Substitutions in an antibody Fv against a GreA/GreB family elongation factor

The target was a GreA/GreB family elongation factor from Flavobacteriaceae: MKYKNLLIEKKEHKKLLNLLDSAHYDNAPIFKRAIGTLKNELKTVKICNENDMPEDVVRFNSQVTIETPFEVTKTYQIVRPDERDLKRDKISILSPMALALFGYSTGDEIEWQFPSGLSKFKIKQVQKLKHTTSIHKQIVS

The starting Fv, with each chain numbered sequentially: VH: QVQLKESGPGILQPSQTLSLTCSFSGFSADFPLFVMSWIRQPSGKGLEWLAHILGNDKKYYNPSLKSRLKISKDTSNNQVFLKITSVDTADTATYYCVQAFPYYWGQGTSVTVSS VL: DIVLTQSPGSLAVSLGQRATISCRASESVSSSSSSYLHWYQQKPGQPPKLLIYRASSLQSGIPDRFSGSGSRTDFTLTINPVEADDVATYYCQQSLTRLLTFGAGTKLEIK

The two are predicted to dock like this:
Amino acid sequence: MKYKNLLIEKKEHKKLLNLLDSAHYDNAPIFKRAIGTLKNELKTVKICNENDMPEDVVRFNSQVTIETPFEVTKTYQIVRPDERDLKRDKISILSPMALALFGYSTGDEIEWQFPSGLSKFKIKQVQKLKHTTSIHKQIVS
Amino acid sequence: QVQLKESGPGILQPSQTLSLTCSFSGFSADFPLFVMSWIRQPSGKGLEWLAHILGNDKKYYNPSLKSRLKISKDTSNNQVFLKITSVDTADTATYYCVQAFPYYWGQGTSVTVSS
Amino acid sequence: DIVLTQSPGSLAVSLGQRATISCRASESVSSSSSSYLHWYQQKPGQPPKLLIYRASSLQSGIPDRFSGSGSRTDFTLTINPVEADDVATYYCQQSLTRLLTFGAGTKLEIK
């Protein structure tokens, strides 16, 4: 890991915990197991103030570019559950992949249970979308 | 358990449309890293990539065949489809669906275009 | 298109010896720290079976007598020691681009 611990901003840590506790999950054991694993990881997370957060840590609204074992790169935006849109590469924070990425950084490798077995993917780039960019796009309509 | 099974017509005539189905289990097409591909192999010859379909429904085709190919999926039934229009004897091959993350191959389905 | 040239076209090796198969790409298949070149084994009547991915990573369930090396344009599959079960055709494949391309294959025989 680039940073010794998972890094989460103070307000986002609370927001993530509230989403995990209040969300209705599918009955699938895979979702329940993924959430349980994340809750254990959150016990050792380093909580940072906004000004102390590195720019290359995966957060809410981060654009994350990953390198897979077999394909070049793919970029996703991590969004709230109600903003999920796979056709626009927006994955819910509550999805198994987004939960695996959250709090990791550029250069980190994430171990993941793929359909055909356990493998790793690598975080190539993290870019946080700024609030002004989102507001600007909204105003232009 | 990942499983991939191709099905097709076996034999067809020149100028017809070849329709192939890949039925899969053990995973869902509704995840971000989903990629399914079609690859073919004429008897005793090399392998040729035909098309990809991604979880976000983005599609890519081999440029040399692009005008004749159509890939699609049915996420709710765990199926991917390939159509090849205006077939001729050069389209005789074994056709594989391949889960491209990681690369896992079905058993293949043999297709003969008889003159 | 990225052309992959395998050599030799066929190879006869004694049991217990080392087999070496080469794959040369017409342009680099490496990006960043990764090489997007993969090796397959294919026996008659069977689909290709992945052996090595990203030049040197051993696929789960594959014996460690298979190994891969190389980067950019020059890649090698090594089988050491060769066993009777290794009689097959071997292919390299690149995935740097979405237009996947394959080598023409190398047939391994026991002499």

All structures and binding effects here are computational predictions, with no experimental measurements behind them.

The first step was heavy L33A + light S33F. Heavy Leu33, in CDR-H1, rested against target Met97 and Phe114, while light Ser33, in CDR-L1, only grazed target Lys122. The modelled interface deteriorated sharply, and no reliable binding arrangement emerged. Alanine may have left a hydrophobic hollow unfilled, though the bulky new phenylalanine could also have interfered.

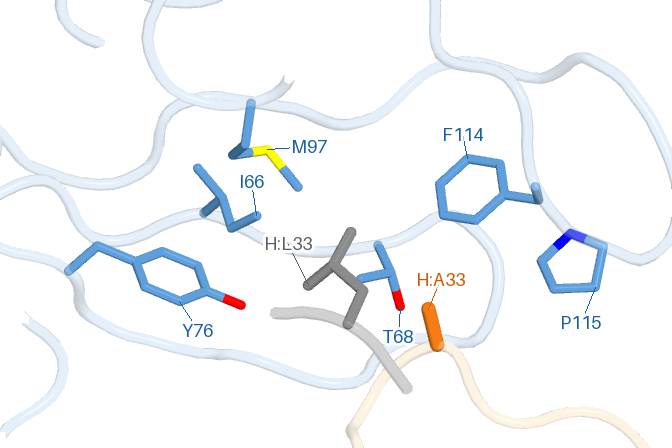
Heavy L33A, with the old side chain gray, the new one orange, and target residues including Met97 and Phe114 blue. Only one of the repeated predictions is pictured each time, with dashes for its possible hydrogen bonds; the text goes by what most predictions agree on, which may be fewer bonds.

Next came heavy F31E + heavy L33F, replacing a ring that lay on target Pro115 and the same leucine. This brought a large deterioration in the modelled interface. The Fv could not be placed with confidence. Phenylalanine might have been too big for the leucine's space, or the new charge unwelcome.

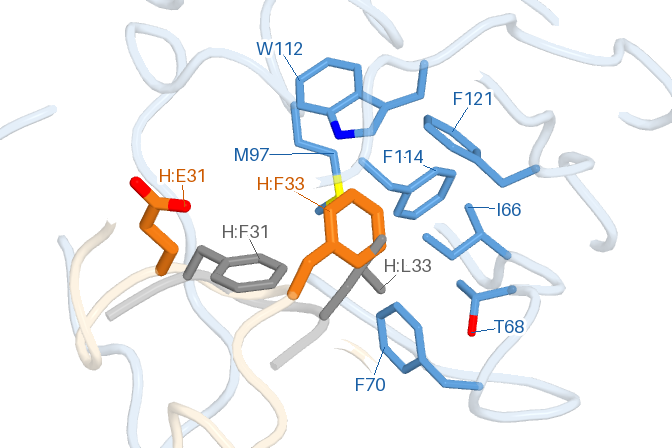
Heavy F31E + heavy L33F, with target Met97, Trp112, Phe114 and Phe121.

In heavy P32G + light S32N, the CDR-H1 proline had nestled among target Tyr76, Leu86, Ile91 and Met97, with a backbone hydrogen bond to Tyr76. The serine had brushed target Lys124. The modelled interface deteriorated badly and its geometry became uncertain. Glycine offers that nonpolar patch no side chain, a plausible cause, although the asparagine was not tested separately.

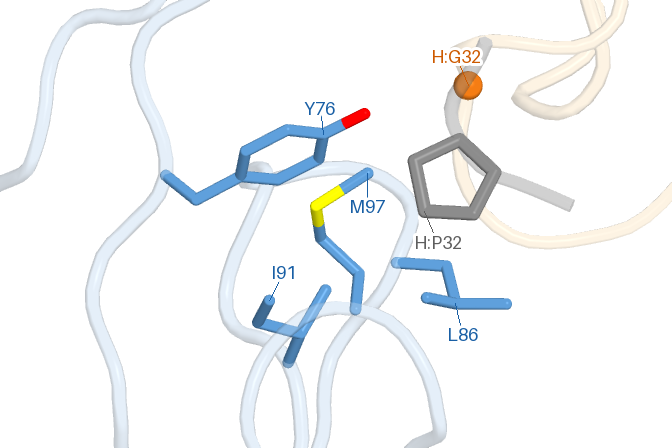
Heavy P32G, with target Tyr76, Leu86, Ile91 and Met97.

Heavy V35G + heavy P102L changed a valine with no lasting target contact and a CDR-H3 proline lying against target Ser116. A severe deterioration of the modelled interface followed, with no dependable placement. Leucine may have crowded the target's loop, or losing the valine may have loosened the antibody's own core.

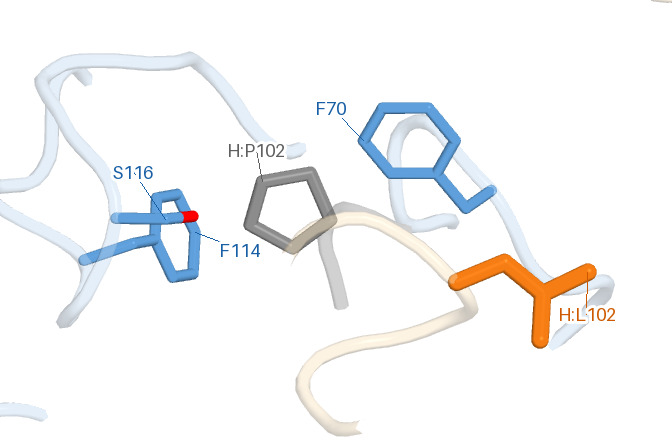
Heavy P102L overlaid on the earlier design's pose, with target Phe70, Phe114 and Ser116.

Heavy P32L + heavy L33E replaced both neighbors on the nonpolar patch around target Met97. The modelled interface deteriorated greatly. No trustworthy complex was available to inspect, but burying a carboxylate is costly, and leucine may not have fitted the proline's niche.

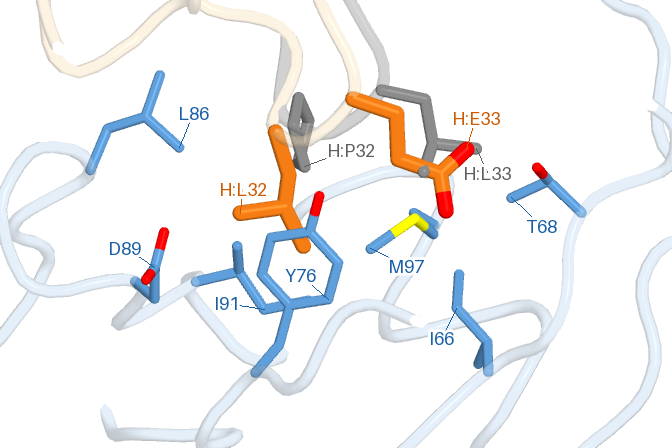
Heavy P32L + heavy L33E overlaid on the earlier design's pose, with target Tyr76, Leu86, Ile91 and Met97.

Heavy F101G + heavy P102L altered adjacent CDR-H3 residues that touched target Pro69 and Ser116, respectively. Here the modelled interface deteriorated steeply, leaving the orientation unresolved. Heavy P102L had now appeared in two such results, which made it a suspect without isolating it.

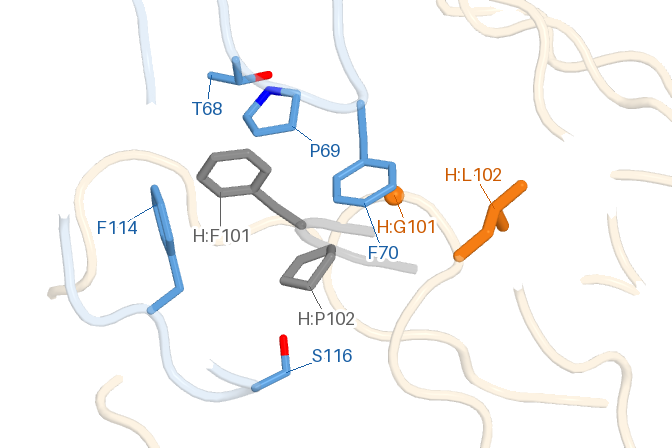
Heavy F101G + heavy P102L overlaid on the earlier design's pose, with target Pro69, Phe70 and Ser116.

Light S33N + light S34A changed serines that only skimmed target Lys122 and Glu67, respectively. The modelled interface deteriorated drastically, and no credible docking remained. Such faint contacts did not explain the result.

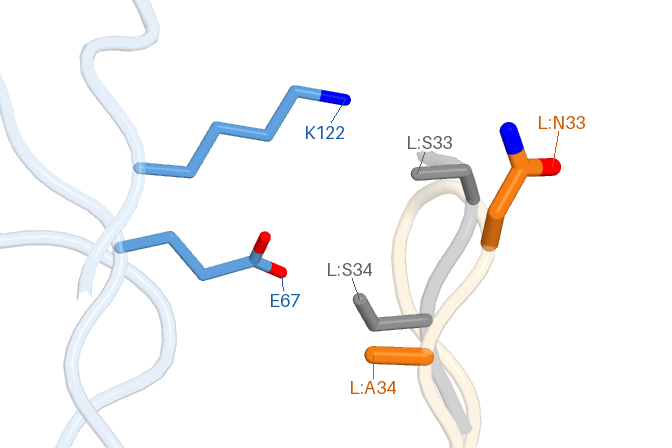
Light S33N + light S34A, with target Glu67 and Lys122.

With the starting Fv still the current lead, the next step was heavy F31E + light L100R. The phenylalanine lay on target Pro115, and the CDR-L3 leucine had no consistent target contact. The modelled interface improved, and both substitutions were kept. Light Arg100 formed a salt bridge with target Glu71, heavy Glu31 just brushed target Leu86, and light Tyr36 gained packing on target Phe70. The new charge pair was the likeliest benefit. Since heavy Glu31 was tolerated here, heavy L33F looked the more probable problem in the second step.

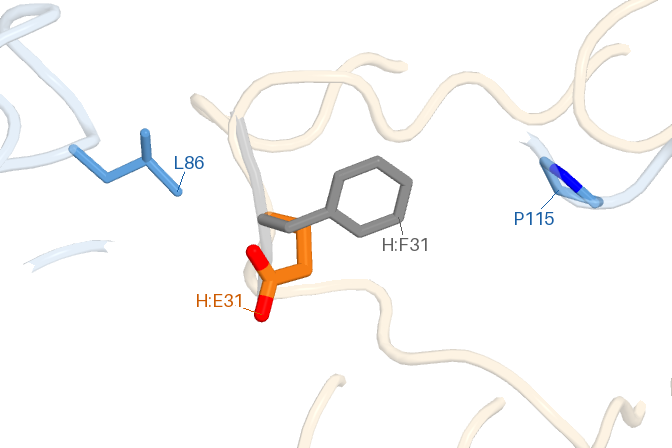
Heavy F31E, with target Leu86 and Pro115.

Heavy L54E + light Y36F followed. The CDR-H2 leucine made no regular contact, whereas the CDR-L1 tyrosine hydrogen-bonded to target Glu67 and lay against Phe70, Glu71 and Val72. The outcome was an improvement in the modelled interface, making this the current lead. Heavy Glu54 formed a salt bridge with target Lys74, despite sitting near the like charge of Glu71. Light Phe36 gave up the hydrogen bond but packed along all those same residues, and heavy Pro102 gained packing on target Ser116. The ring apparently mattered more than its hydroxyl.

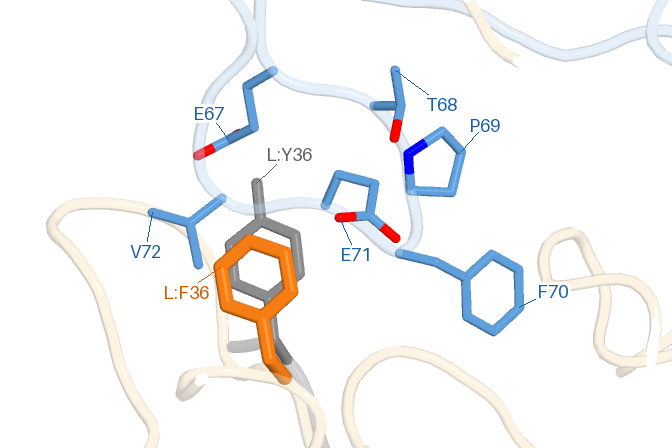
Light Y36F, with target Glu67, Phe70, Glu71 and Val72.

Then came heavy G55A + heavy F101G. The CDR-H2 glycine hardly reached target Leu86, while the phenylalanine pressed on target Pro69 and Phe114. The modelled interface improved, and both substitutions were carried forward. Heavy Ala55 packed on Leu86, and heavy Gly101 made only glancing contacts. Heavy Leu33 now reached target Trp112 and Phe121, and heavy Pro102 shifted its packing from Ser116 to Pro69, while heavy Asn56 came off Leu86 and light Tyr53 off target Phe70. Removing the ring may have let the heavy loops settle deeper, though the added methyl could share the credit.

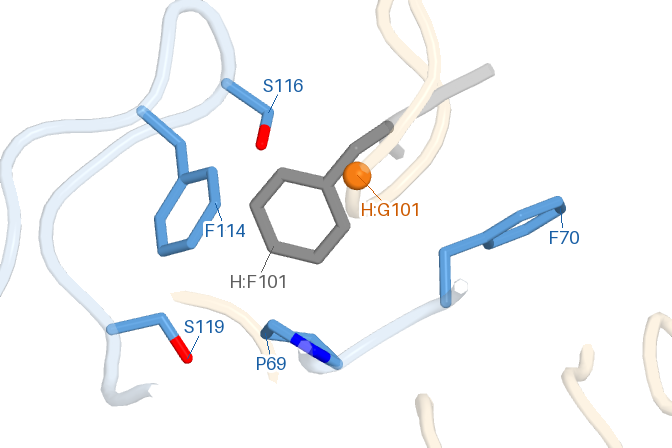
Heavy F101G, with target Pro69, Phe70, Phe114 and Ser116.

Heavy G101K + light S32F enlarged two small residues. The glycine grazed target Phe70, Phe114 and Ser116, and the serine grazed target Lys124. Against the current lead, the modelled interface deteriorated sharply. Heavy Lys101 packed on target Glu71 and light Phe32 on Lys124, but heavy Leu33 lost Phe114 and heavy Pro102 lost target Pro69. The added bulk probably displaced more useful contacts than it made.

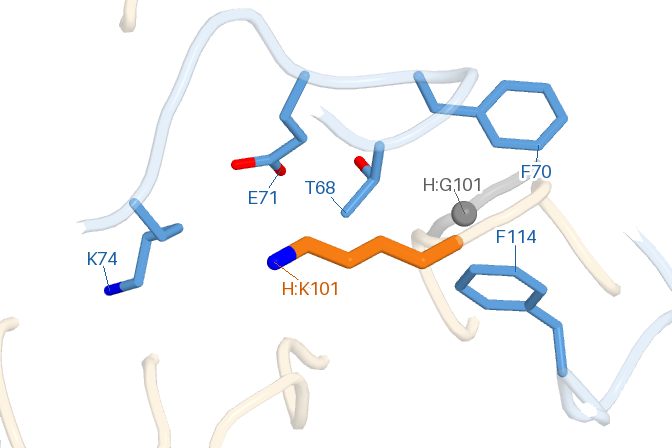
Heavy G101K, with target Phe70, Glu71, Lys74 and Phe114.

Heavy G101L + light F36L changed that same lightly touching glycine and the ring spanning target Glu67, Phe70, Glu71 and Val72. The modelled interface deteriorated. Heavy Leu101 touched target Thr68, Glu71 and Phe114, and some packing returned on Ser116 and Phe70. However, light Leu36 scarcely reached Glu71, and heavy Leu33 lost target Trp112 and Phe121. Either the missing flat ring or renewed bulk in CDR-H3 could have been responsible.

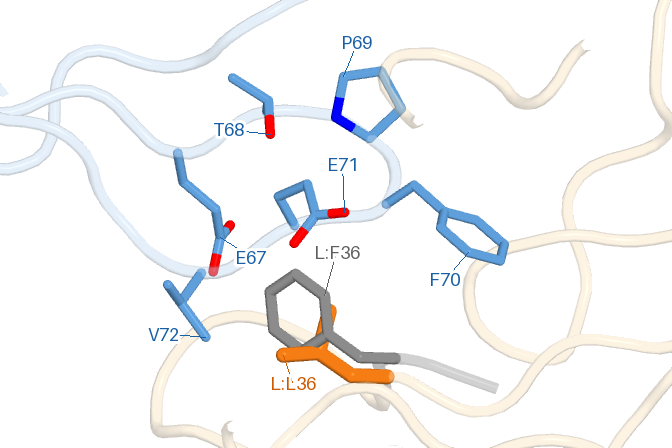
Light F36L, with target Glu67, Phe70, Glu71 and Val72.

In heavy N56H + heavy P102S, the CDR-H2 asparagine had lain against target Lys87 and Asp89, hydrogen-bonding to the latter. The proline had packed on target Pro69, with a backbone hydrogen bond to Ser116. The deterioration in the modelled interface was large. Both replacements made only faint contacts, heavy Ala55 lost target Leu86, and heavy Leu33 lost target Trp112. Histidine may have been unable to reproduce the compact amide's bonding geometry, though the serine could have contributed.

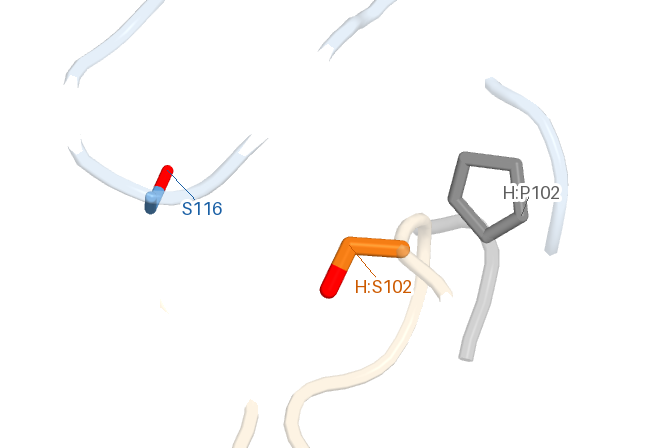
Heavy P102S, with the old binder overlaid on the new pose and target Ser116 drawn.

Heavy P32A + heavy P102G replaced the proline by target Tyr76 and Met97 and the one by target Pro69 and Ser116. The modelled interface was essentially unchanged, so the current lead stayed. Heavy Ala32 kept the backbone hydrogen bond and packing on Tyr76 and Met97, while heavy Gly102 only brushed target Phe70. Packing was lost on target Leu86, Ile91, Pro115 and Phe121, but heavy Tyr103 reached Pro69, light Leu50 reached Phe70, and light Ser32 hydrogen-bonded to target Lys124. These gains may have offset the losses, and neither proline appeared indispensable.

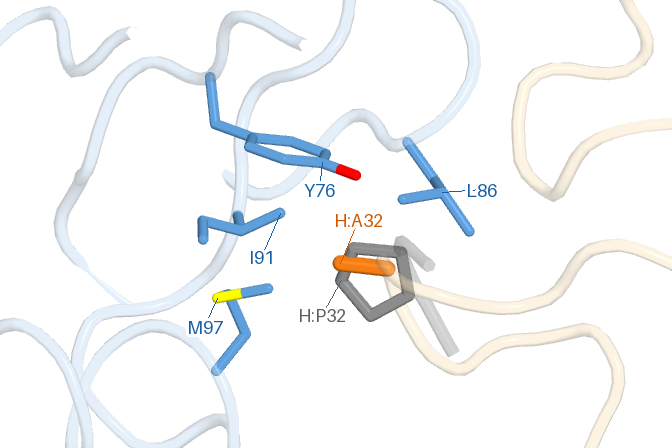
Heavy P32A, with target Tyr76, Leu86, Ile91 and Met97.

Light F36P + light R54N replaced the ring lying along target Glu67, Phe70, Glu71 and Val72, and a CDR-L2 arginine that formed a salt bridge with Glu67 and touched Pro69. This caused the modelled interface to deteriorate. Light Pro36 and light Asn54 made only marginal contact with Phe70 and Pro69, respectively. Heavy Leu33 traded target Trp112 and Phe121 for Thr68, and heavy Gly101 gained a backbone hydrogen bond to target Ser116. That evidently did not make up for losing both ring and salt bridge.

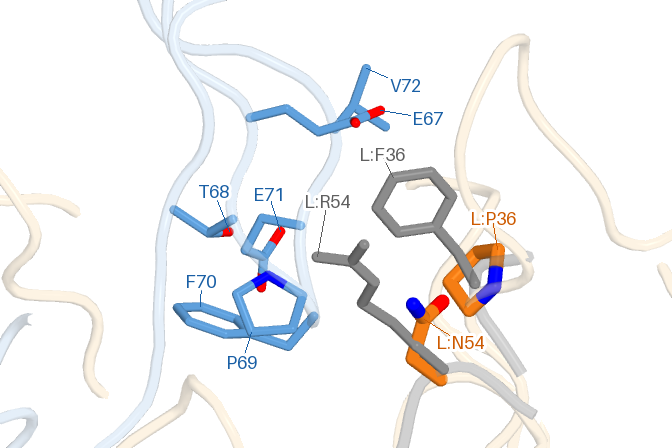
Light F36P + light R54N, with target Glu67, Pro69, Phe70 and Val72.

The best design overall carried heavy F31E + L54E + G55A + F101G and light Y36F + L100R. Its modelled interface was greatly improved over the start, though predicted with only moderate confidence.

Its sequence was: VH: QVQLKESGPGILQPSQTLSLTCSFSGFSADEPLFVMSWIRQPSGKGLEWLAHIEANDKKYYNPSLKSRLKISKDTSNNQVFLKITSVDTADTATYYCVQAGPYYWGQGTSVTVSS VL: DIVLTQSPGSLAVSLGQRATISCRASESVSSSSSSFLHWYQQKPGQPPKLLIYRASSLQSGIPDRFSGSGSRTDFTLTINPVEADDVATYYCQQSLTRLRTFGAGTKLEIK

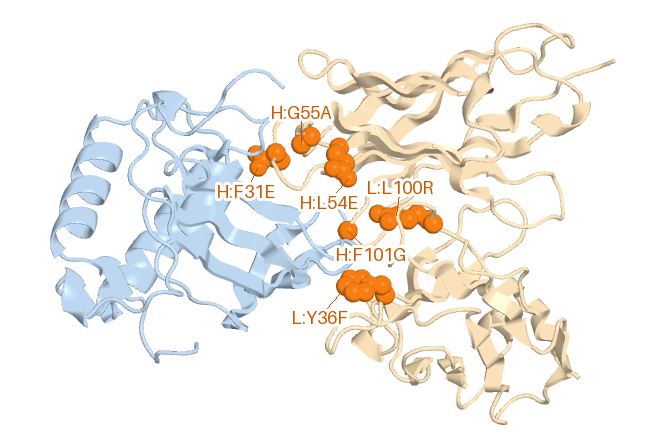
The final complex, with the target pale blue, the binder pale orange, and side chains that differ from the start as orange spheres.

Since substitutions came in pairs, preferences at single positions remain inferences. The predictions favored leucine at heavy 33 against target Met97, Trp112, Phe114 and Phe121, a compact nonpolar side chain at heavy 32 by target Tyr76, and an aromatic ring at light 36 along the stretch from target Glu67 to Val72. Around this packing they favored complementary polar groups: light Arg100 for target Glu71, light Arg54 for Glu67, heavy Glu54 for Lys74 and heavy Asn56 for Asp89. Small residues suited heavy 55 and 101, and proline or glycine was accommodated at heavy 102. The predictions argued against shrinking, enlarging or charging heavy Leu33, crowding CDR-H3, removing the ring at light 36, or treating the CDR-L1 serines as freely replaceable because they touched so little.